Mutating a minibinder against a Rieske domain

The target was a Rieske domain-containing protein. Its binding site was formed mostly by loops, with a few strand residues between them, and the binder was a helical protein of 64 residues. All structures and effects on binding described here were computed, and none was measured.

Target sequence: MSGRYRLTSVETVENEGTWLFTVRDERDEDVEVLLVPCEDDEGGAVEAWVNSCTHEAQPLYREGVGAAVREGAVVCPKHGSMFDTCSGYCDNGPAAETTLPSVEISVEDGQVYLTDGDVRFLRAGPSEDDDDDDGPSSTSHLRL

Starting binder sequence: RRRRYPRISREEIREFFEENPEEYREFYEWLREQFPDYSEEELEEMLFYIFERLLRRRLRRARR

On the target, A68, V69, V75, P77 and M82 offered nonpolar surface, with R62, R70 and E71 nearby. The loop stretches P77 to H79 and D91 to P94 added polar side chains and exposed backbone. The binder met this site with its second and third helices and the loop joining them. Each round was compared with the reference, the best design so far, and mutations were carried forward only when a variant replaced it.

Round 1 tested E11R in the binder's first helix, where the glutamate had no lasting contact with the target. Affinity was expected to stay about the same. The arginine also stayed clear of the target, which probably explains why reversing the charge mattered so little.

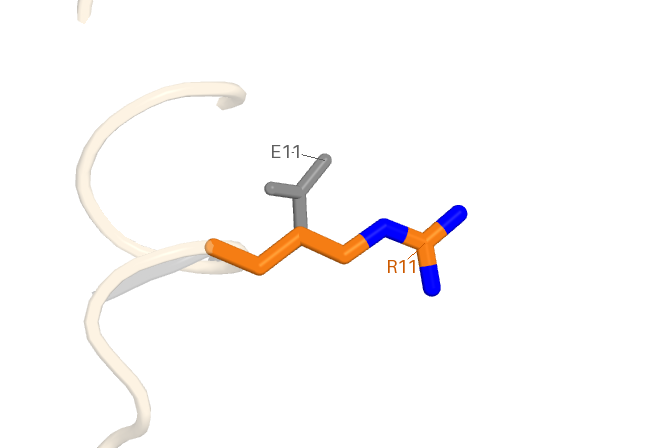
E11R, with no target residue near enough to draw; close-ups show the old side chain in gray, the new one in orange and target residues in blue. These views use one predicted model apiece and draw its polar contacts as dashes; the text goes by what most predictions agree on, which may be fewer bonds.

Round 2 combined Y5W/Y38A/R57K. Binder Y5 had grazed target D91, Y38 had rested on P77 and hydrogen bonded to its backbone, and R57 had formed a salt bridge with D91. Predicted affinity was essentially unchanged. W5 and A38 made no stable contact and K57 only brushed D91, so the old interactions appeared dispensable here.

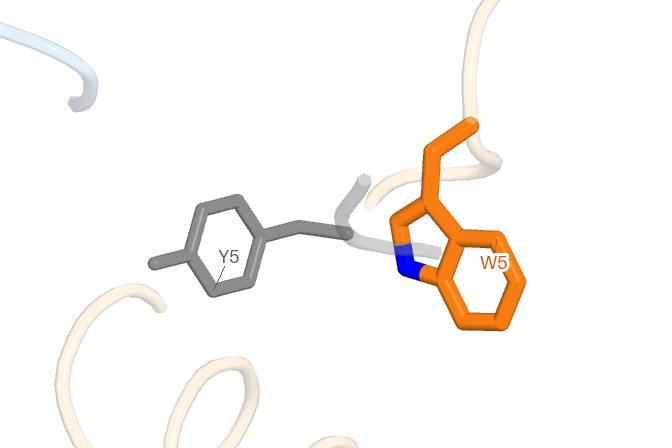
Y5W, with the old binder overlaid on the new pose and no target residue within drawing range.

In round 3, D37P/R53L changed a loop aspartate that skimmed target R62 and a third-helix arginine that lay against M82 and N92 and paired with D91. The pair was expected to reduce affinity, and the variant could not be placed reliably. Leucine cannot make a polar bond to D91, but proline might also have distorted the loop.

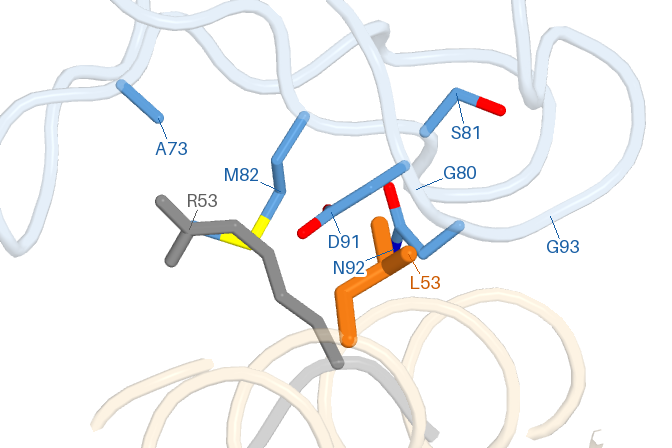
R53L, overlaid on the earlier design's pose, with target residues including M82, D91 and N92.

Round 4 introduced F27D/Y49H. Binder F27 had leaned on target R70, while Y49 had covered H79, G93 and P94 and made a backbone hydrogen bond to N92. Little change in affinity was expected. D27 formed a salt bridge with R70, perhaps offsetting the lost ring, and H49 kept the tyrosine's contacts.

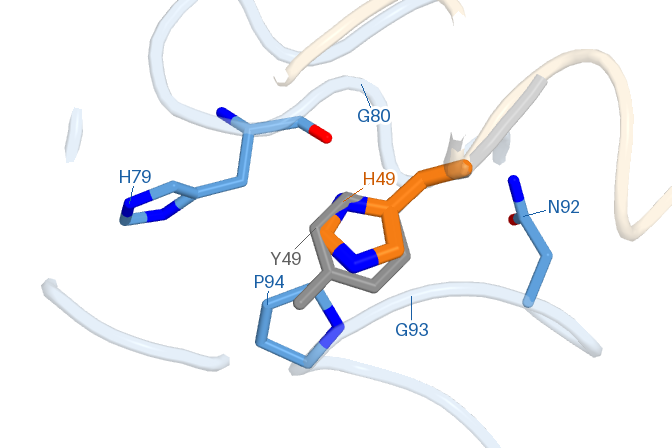
Y49H beside target H79, G80, N92, G93 and P94.

Round 5 made the single mutation W30V in the second helix, where the tryptophan had spanned target A68, V69, R70 and V75. This was expected to reduce affinity sharply, and no dependable pose emerged. Valine is also hydrophobic, but it was probably far too small to cover that patch.

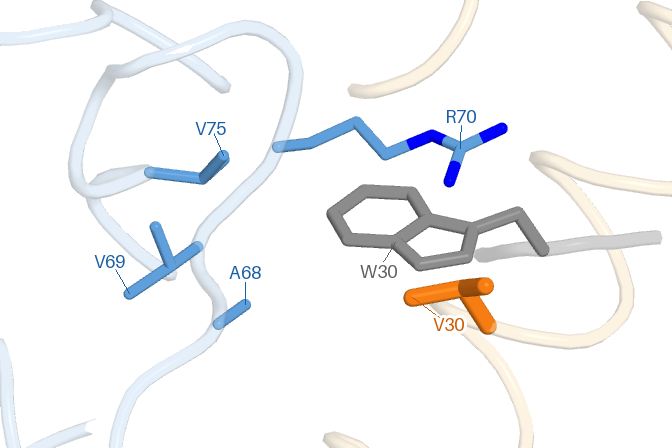
W30V with target A68, V69, R70 and V75.

Round 6 tried Q34R/E52T. Binder Q34 had touched target A68, and E52 had lain along N92 and hydrogen bonded to the G93 backbone. A reduction in affinity was predicted, with the binder's placement uncertain. Threonine may have been too short to reach G93, or the arginine may have been unwelcome near target R62.

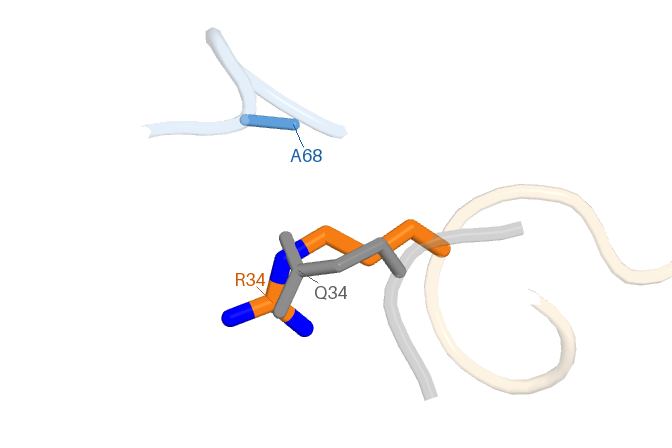
Q34R next to target A68.

Round 7 paired Y5F/F27W, at the tyrosine that grazed target D91 and the phenylalanine against R70. Together they were expected to enhance affinity, and the variant became the reference. F5 made no firm contact, while W27 kept R70 and extended to E71 and M82. The broader ring was the likelier cause, although it was not tested alone. Elsewhere, binder E45 met target H79, and E23 came close to the like-charged E71.

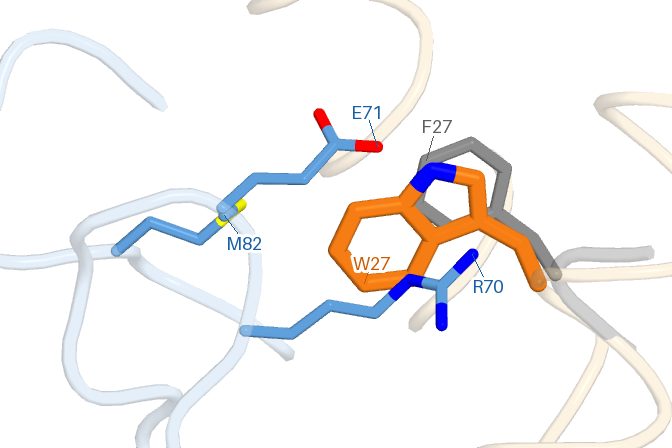
F27W with target R70, E71 and M82.

In round 8, M46L/R53N replaced the third-helix methionine that lay across target P77, H79 and G80, along with the arginine paired with D91. Expected affinity fell steeply, and the complex could not be modelled with confidence. Both new side chains were shorter and may have fallen short of their partners, but their effects could not be separated.

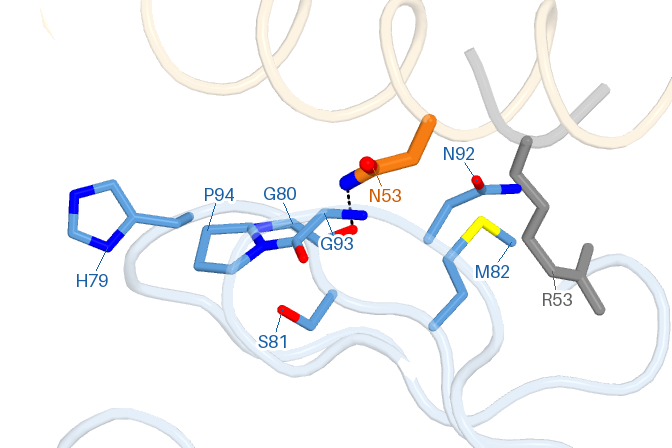
R53N among target residues including H79, M82, N92 and G93.

Round 9 tested R3D/F35Y. Binder R3 had been away from the interface, and F35, in the connecting loop, had nestled against target R62, A68 and P77. The mutations were expected to reduce affinity. D3 remained out of contact and Y35 retained only P77, suggesting that the added hydroxyl fitted poorly there.

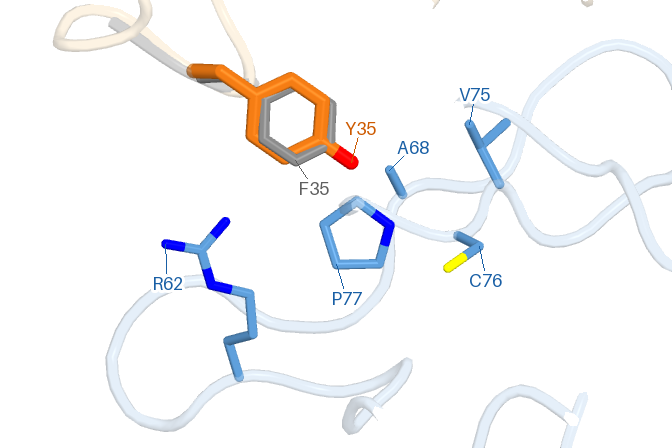
F35Y with target R62, A68, V75, C76 and P77.

Round 10 brought in R2P/Y49N, changing an arginine with no regular target partner and the tyrosine over H79, G93 and P94. This variant was expected to enhance affinity and took over as the reference. P2 stayed off the target. N49 gave up P94 but kept G93 and the backbone bond to N92, and it added a hydrogen bond to the H79 backbone. A small amide plausibly suited this exposed backbone better than a ring, even though binder E45 lost touch with H79.

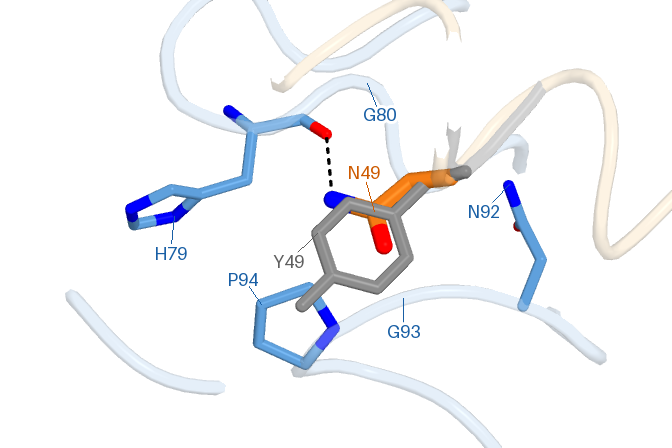
Y49N with target H79, G80, N92, G93 and P94.

Round 11 made W30H/R56A, at the tryptophan covering target A68, V69, R70 and V75 and an arginine bonded to the D91 backbone. A large loss of affinity was expected, and the binder found no convincing position. As with valine, a smaller residue at 30 probably left the patch poorly covered, though removing R56 may have contributed.

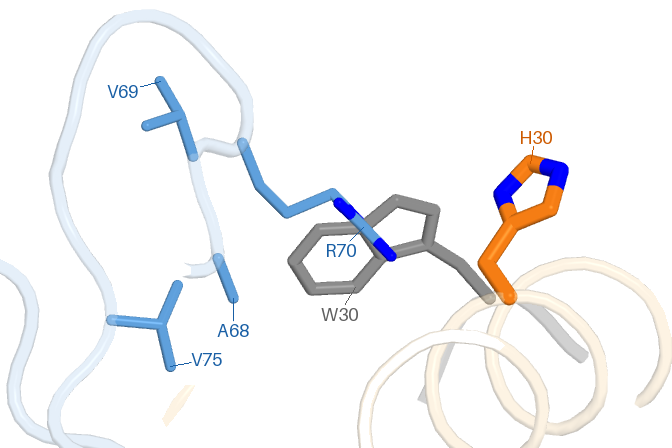
W30H with target A68, V69, R70 and V75.

Round 12 tested R53H alone, at the arginine that contacted target M82 and N92 and formed a salt bridge with D91. The mutation was expected to enhance affinity and was kept in the reference. H53 held on to M82 and N92, settled against D91 and hydrogen bonded to it, while binder R57 gained a salt bridge with target E71. The compact ring seemed to combine close packing with a well-placed polar group, so a full positive charge was apparently unnecessary.

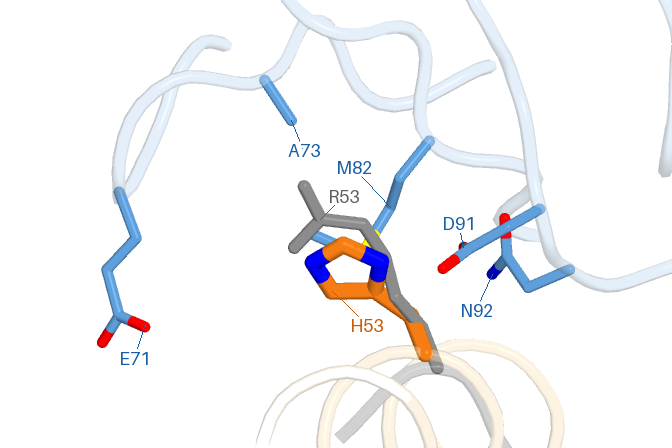
R53H with target E71, A73, M82, D91 and N92.

Round 13 followed with H53Y, replacing the histidine fitted against target M82, D91 and N92. Here the expectation was a much lower affinity. Y53 still touched M82 and N92 but lost D91 altogether, and binder F35 slipped off A68. A ring alone was evidently insufficient, probably because the tyrosine hydroxyl was badly placed to bond with D91.

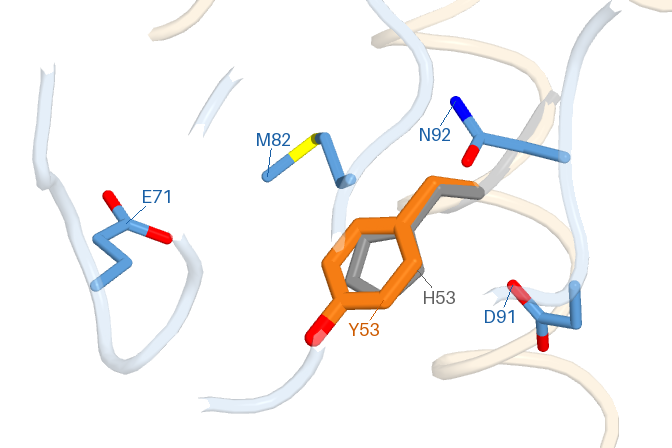
H53Y with target E71, M82, D91 and N92.

Round 14 combined N49L/E52K, at residues that hydrogen bonded to the backbones of target H79 and G93, respectively. The combination was expected to reduce affinity greatly. L49 kept G93 and the backbone bond to N92 but lost the H79 bond, and K52 had no lasting contact. Binder W27 also left M82, and R56 sat less closely against D91. Losing polar links to both target loops was a likely cause.

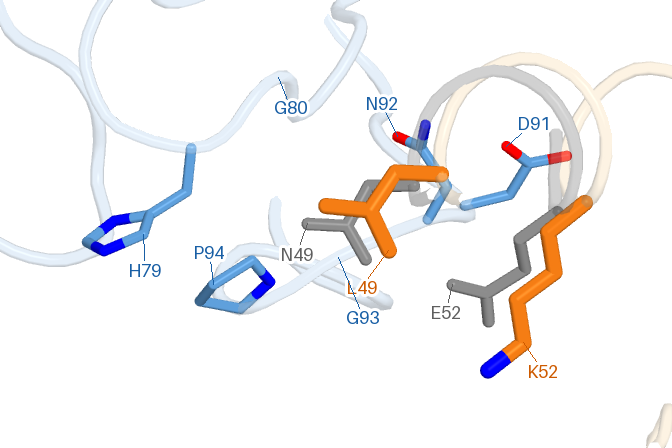
N49L/E52K with target residues including H79, N92 and G93.

In round 15, R1Q/F5Y altered the terminal arginine, which had no stable contact, and F5, which by then rested on target E97. Affinity was expected to remain similar. Q1 stayed free, Y5 lay against Y89 and D91, and binder F35 lost A68. The shifting partners of position 5 suggested a peripheral role.

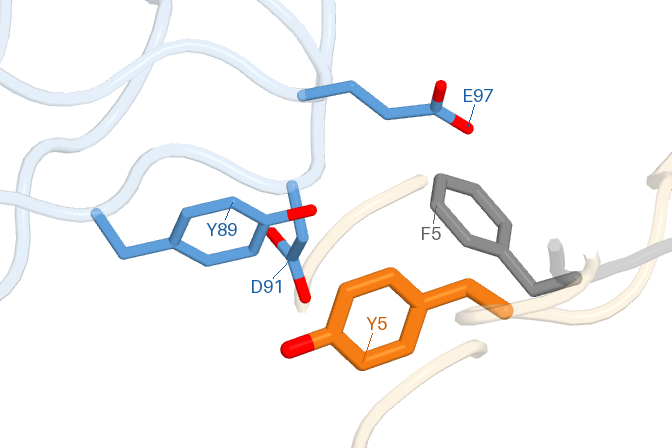
F5Y with target Y89, D91 and E97.

Round 16 introduced F17M/Y38K/R63M. Binder F17 and R63 had been off the interface, while Y38 had rested on target P77 and bonded to its backbone. The set was expected to enhance affinity, and it became the new reference. Neither methionine engaged the target, and K38 kept the hydrogen bond without the ring's packing. These contacts did not explain the gain, and no single mutation could be credited.

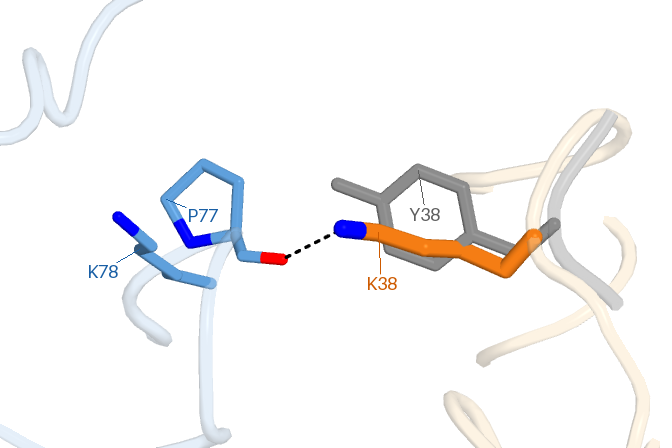
Y38K with target P77 and K78.

Round 17 tried E23L/W27D/M46T. Binder E23 had sat near target E71, W27 had covered R70, E71 and M82, and M46 had lain across P77, H79 and G80. Predicted affinity dropped substantially. L23 only skimmed R70, D27 formed a salt bridge with it, and T46 touched H79 and bonded to the K78 backbone. Binder K38, N49 and I50 gained contacts, but W30 lost V69, and Q34 and F35 lost A68. The new interactions apparently could not replace the nonpolar coverage. Aspartate at 27 had been tolerated in round 4, but there it displaced phenylalanine and M46 was intact.

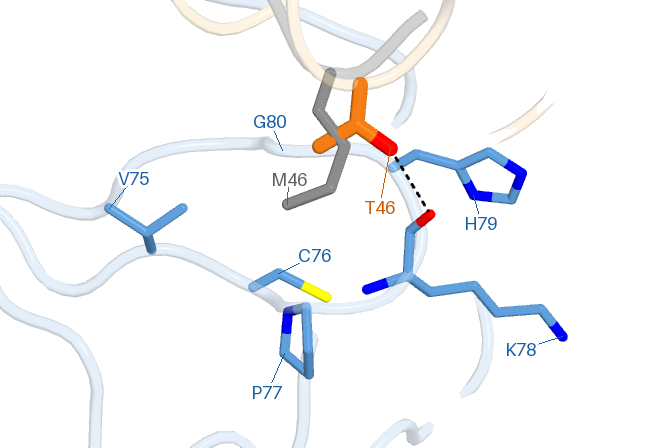
M46T with target residues including P77, K78, H79 and G80.

Round 18 made F35Y/N49K/L54N. Binder F35 had contacted target R62, A68 and P77, N49 had bonded to the H79 backbone, and L54 had brushed E71. These mutations were expected to reduce affinity severely. Y35 again lacked A68, and N54 made no stable contact. K49 touched G80 and G93 and kept the backbone bond to N92, but the H79 bond was gone, as was a contact that binder E45 had regained with H79. Several losses probably added up.

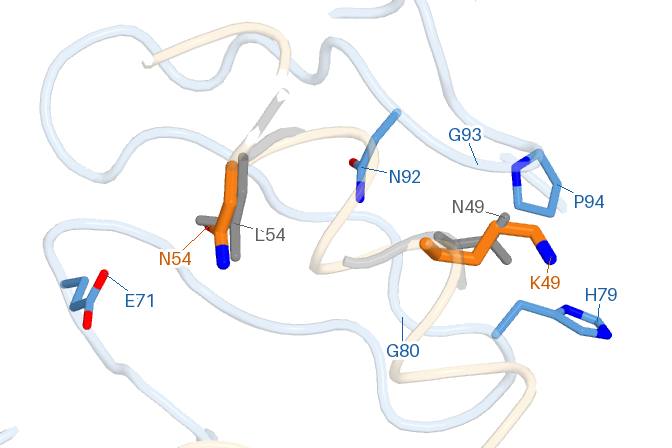
N49K/L54N with target residues including E71, H79, G80 and G93.

Round 19 tested M46L/E52P, at the methionine across target P77, H79 and G80 and the glutamate engaging N92 and G93. Lower affinity was expected. L46 retained only H79 and P52 had no firm contact, while binder I50 gained G80 and E45 lost H79. Branched leucine seemed to cover less of the loop, and proline may have disturbed the helix as well as removing the G93 bond.

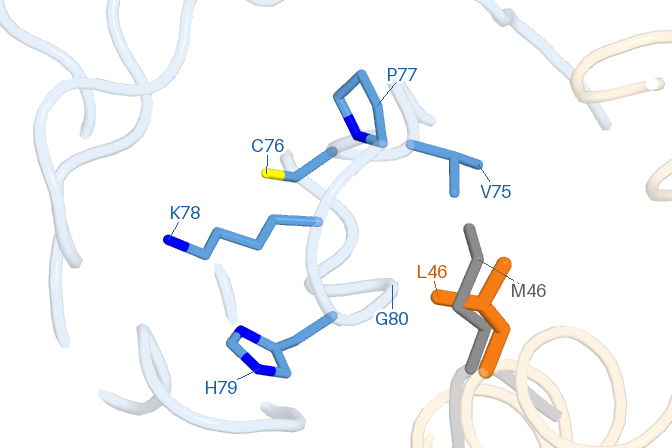
M46L with target residues including P77, H79 and G80.

The best design overall was the reference from round 16, which carried R2P/Y5F/F17M/F27W/Y38K/Y49N/R53H/R63M. It was expected to have much higher affinity than the starting binder, and its interface was modelled with confidence.

Final binder sequence: RPRRFPRISREEIREFMEENPEEYREWYEWLREQFPDKSEEELEEMLFNIFEHLLRRRLRRAMR

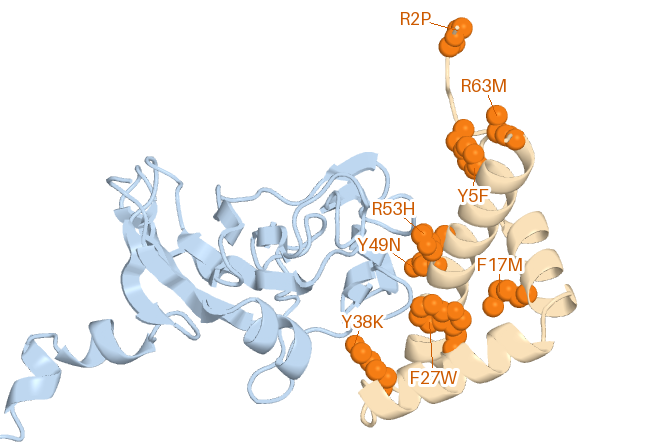
The whole final complex, with the target in pale blue, the binder in pale orange and side chains that differ from the start as orange spheres.

For this target, the predictions favored broad side chains over the nonpolar part of the site. Binder W30 covered target A68, V69, R70 and V75, W27 reached R70, E71 and M82, and F35 sat against R62, A68 and P77. Flexible M46 lay along P77, H79 and G80, with I50 on M82.

At the polar loops, the predictions favored well-placed hydrogen bonds: binder N49 to the backbone of target H79, E52 to that of G93, and a compact H53 to D91. Around these, Q34 bonded to R62, K38 to the P77 backbone and R56 to the D91 backbone, while R57 and R60 formed salt bridges with E71 and D91, respectively.

The clearest things to avoid, each predicted from a single mutation, were a small side chain such as valine at 30 and tyrosine at 53. Variants with tyrosine at 35, leucine or threonine at 46, leucine or lysine at 49, or a replacement for E52 also had lower expected affinity, though always alongside other mutations. Positions 1, 5 and 11 appeared tolerant.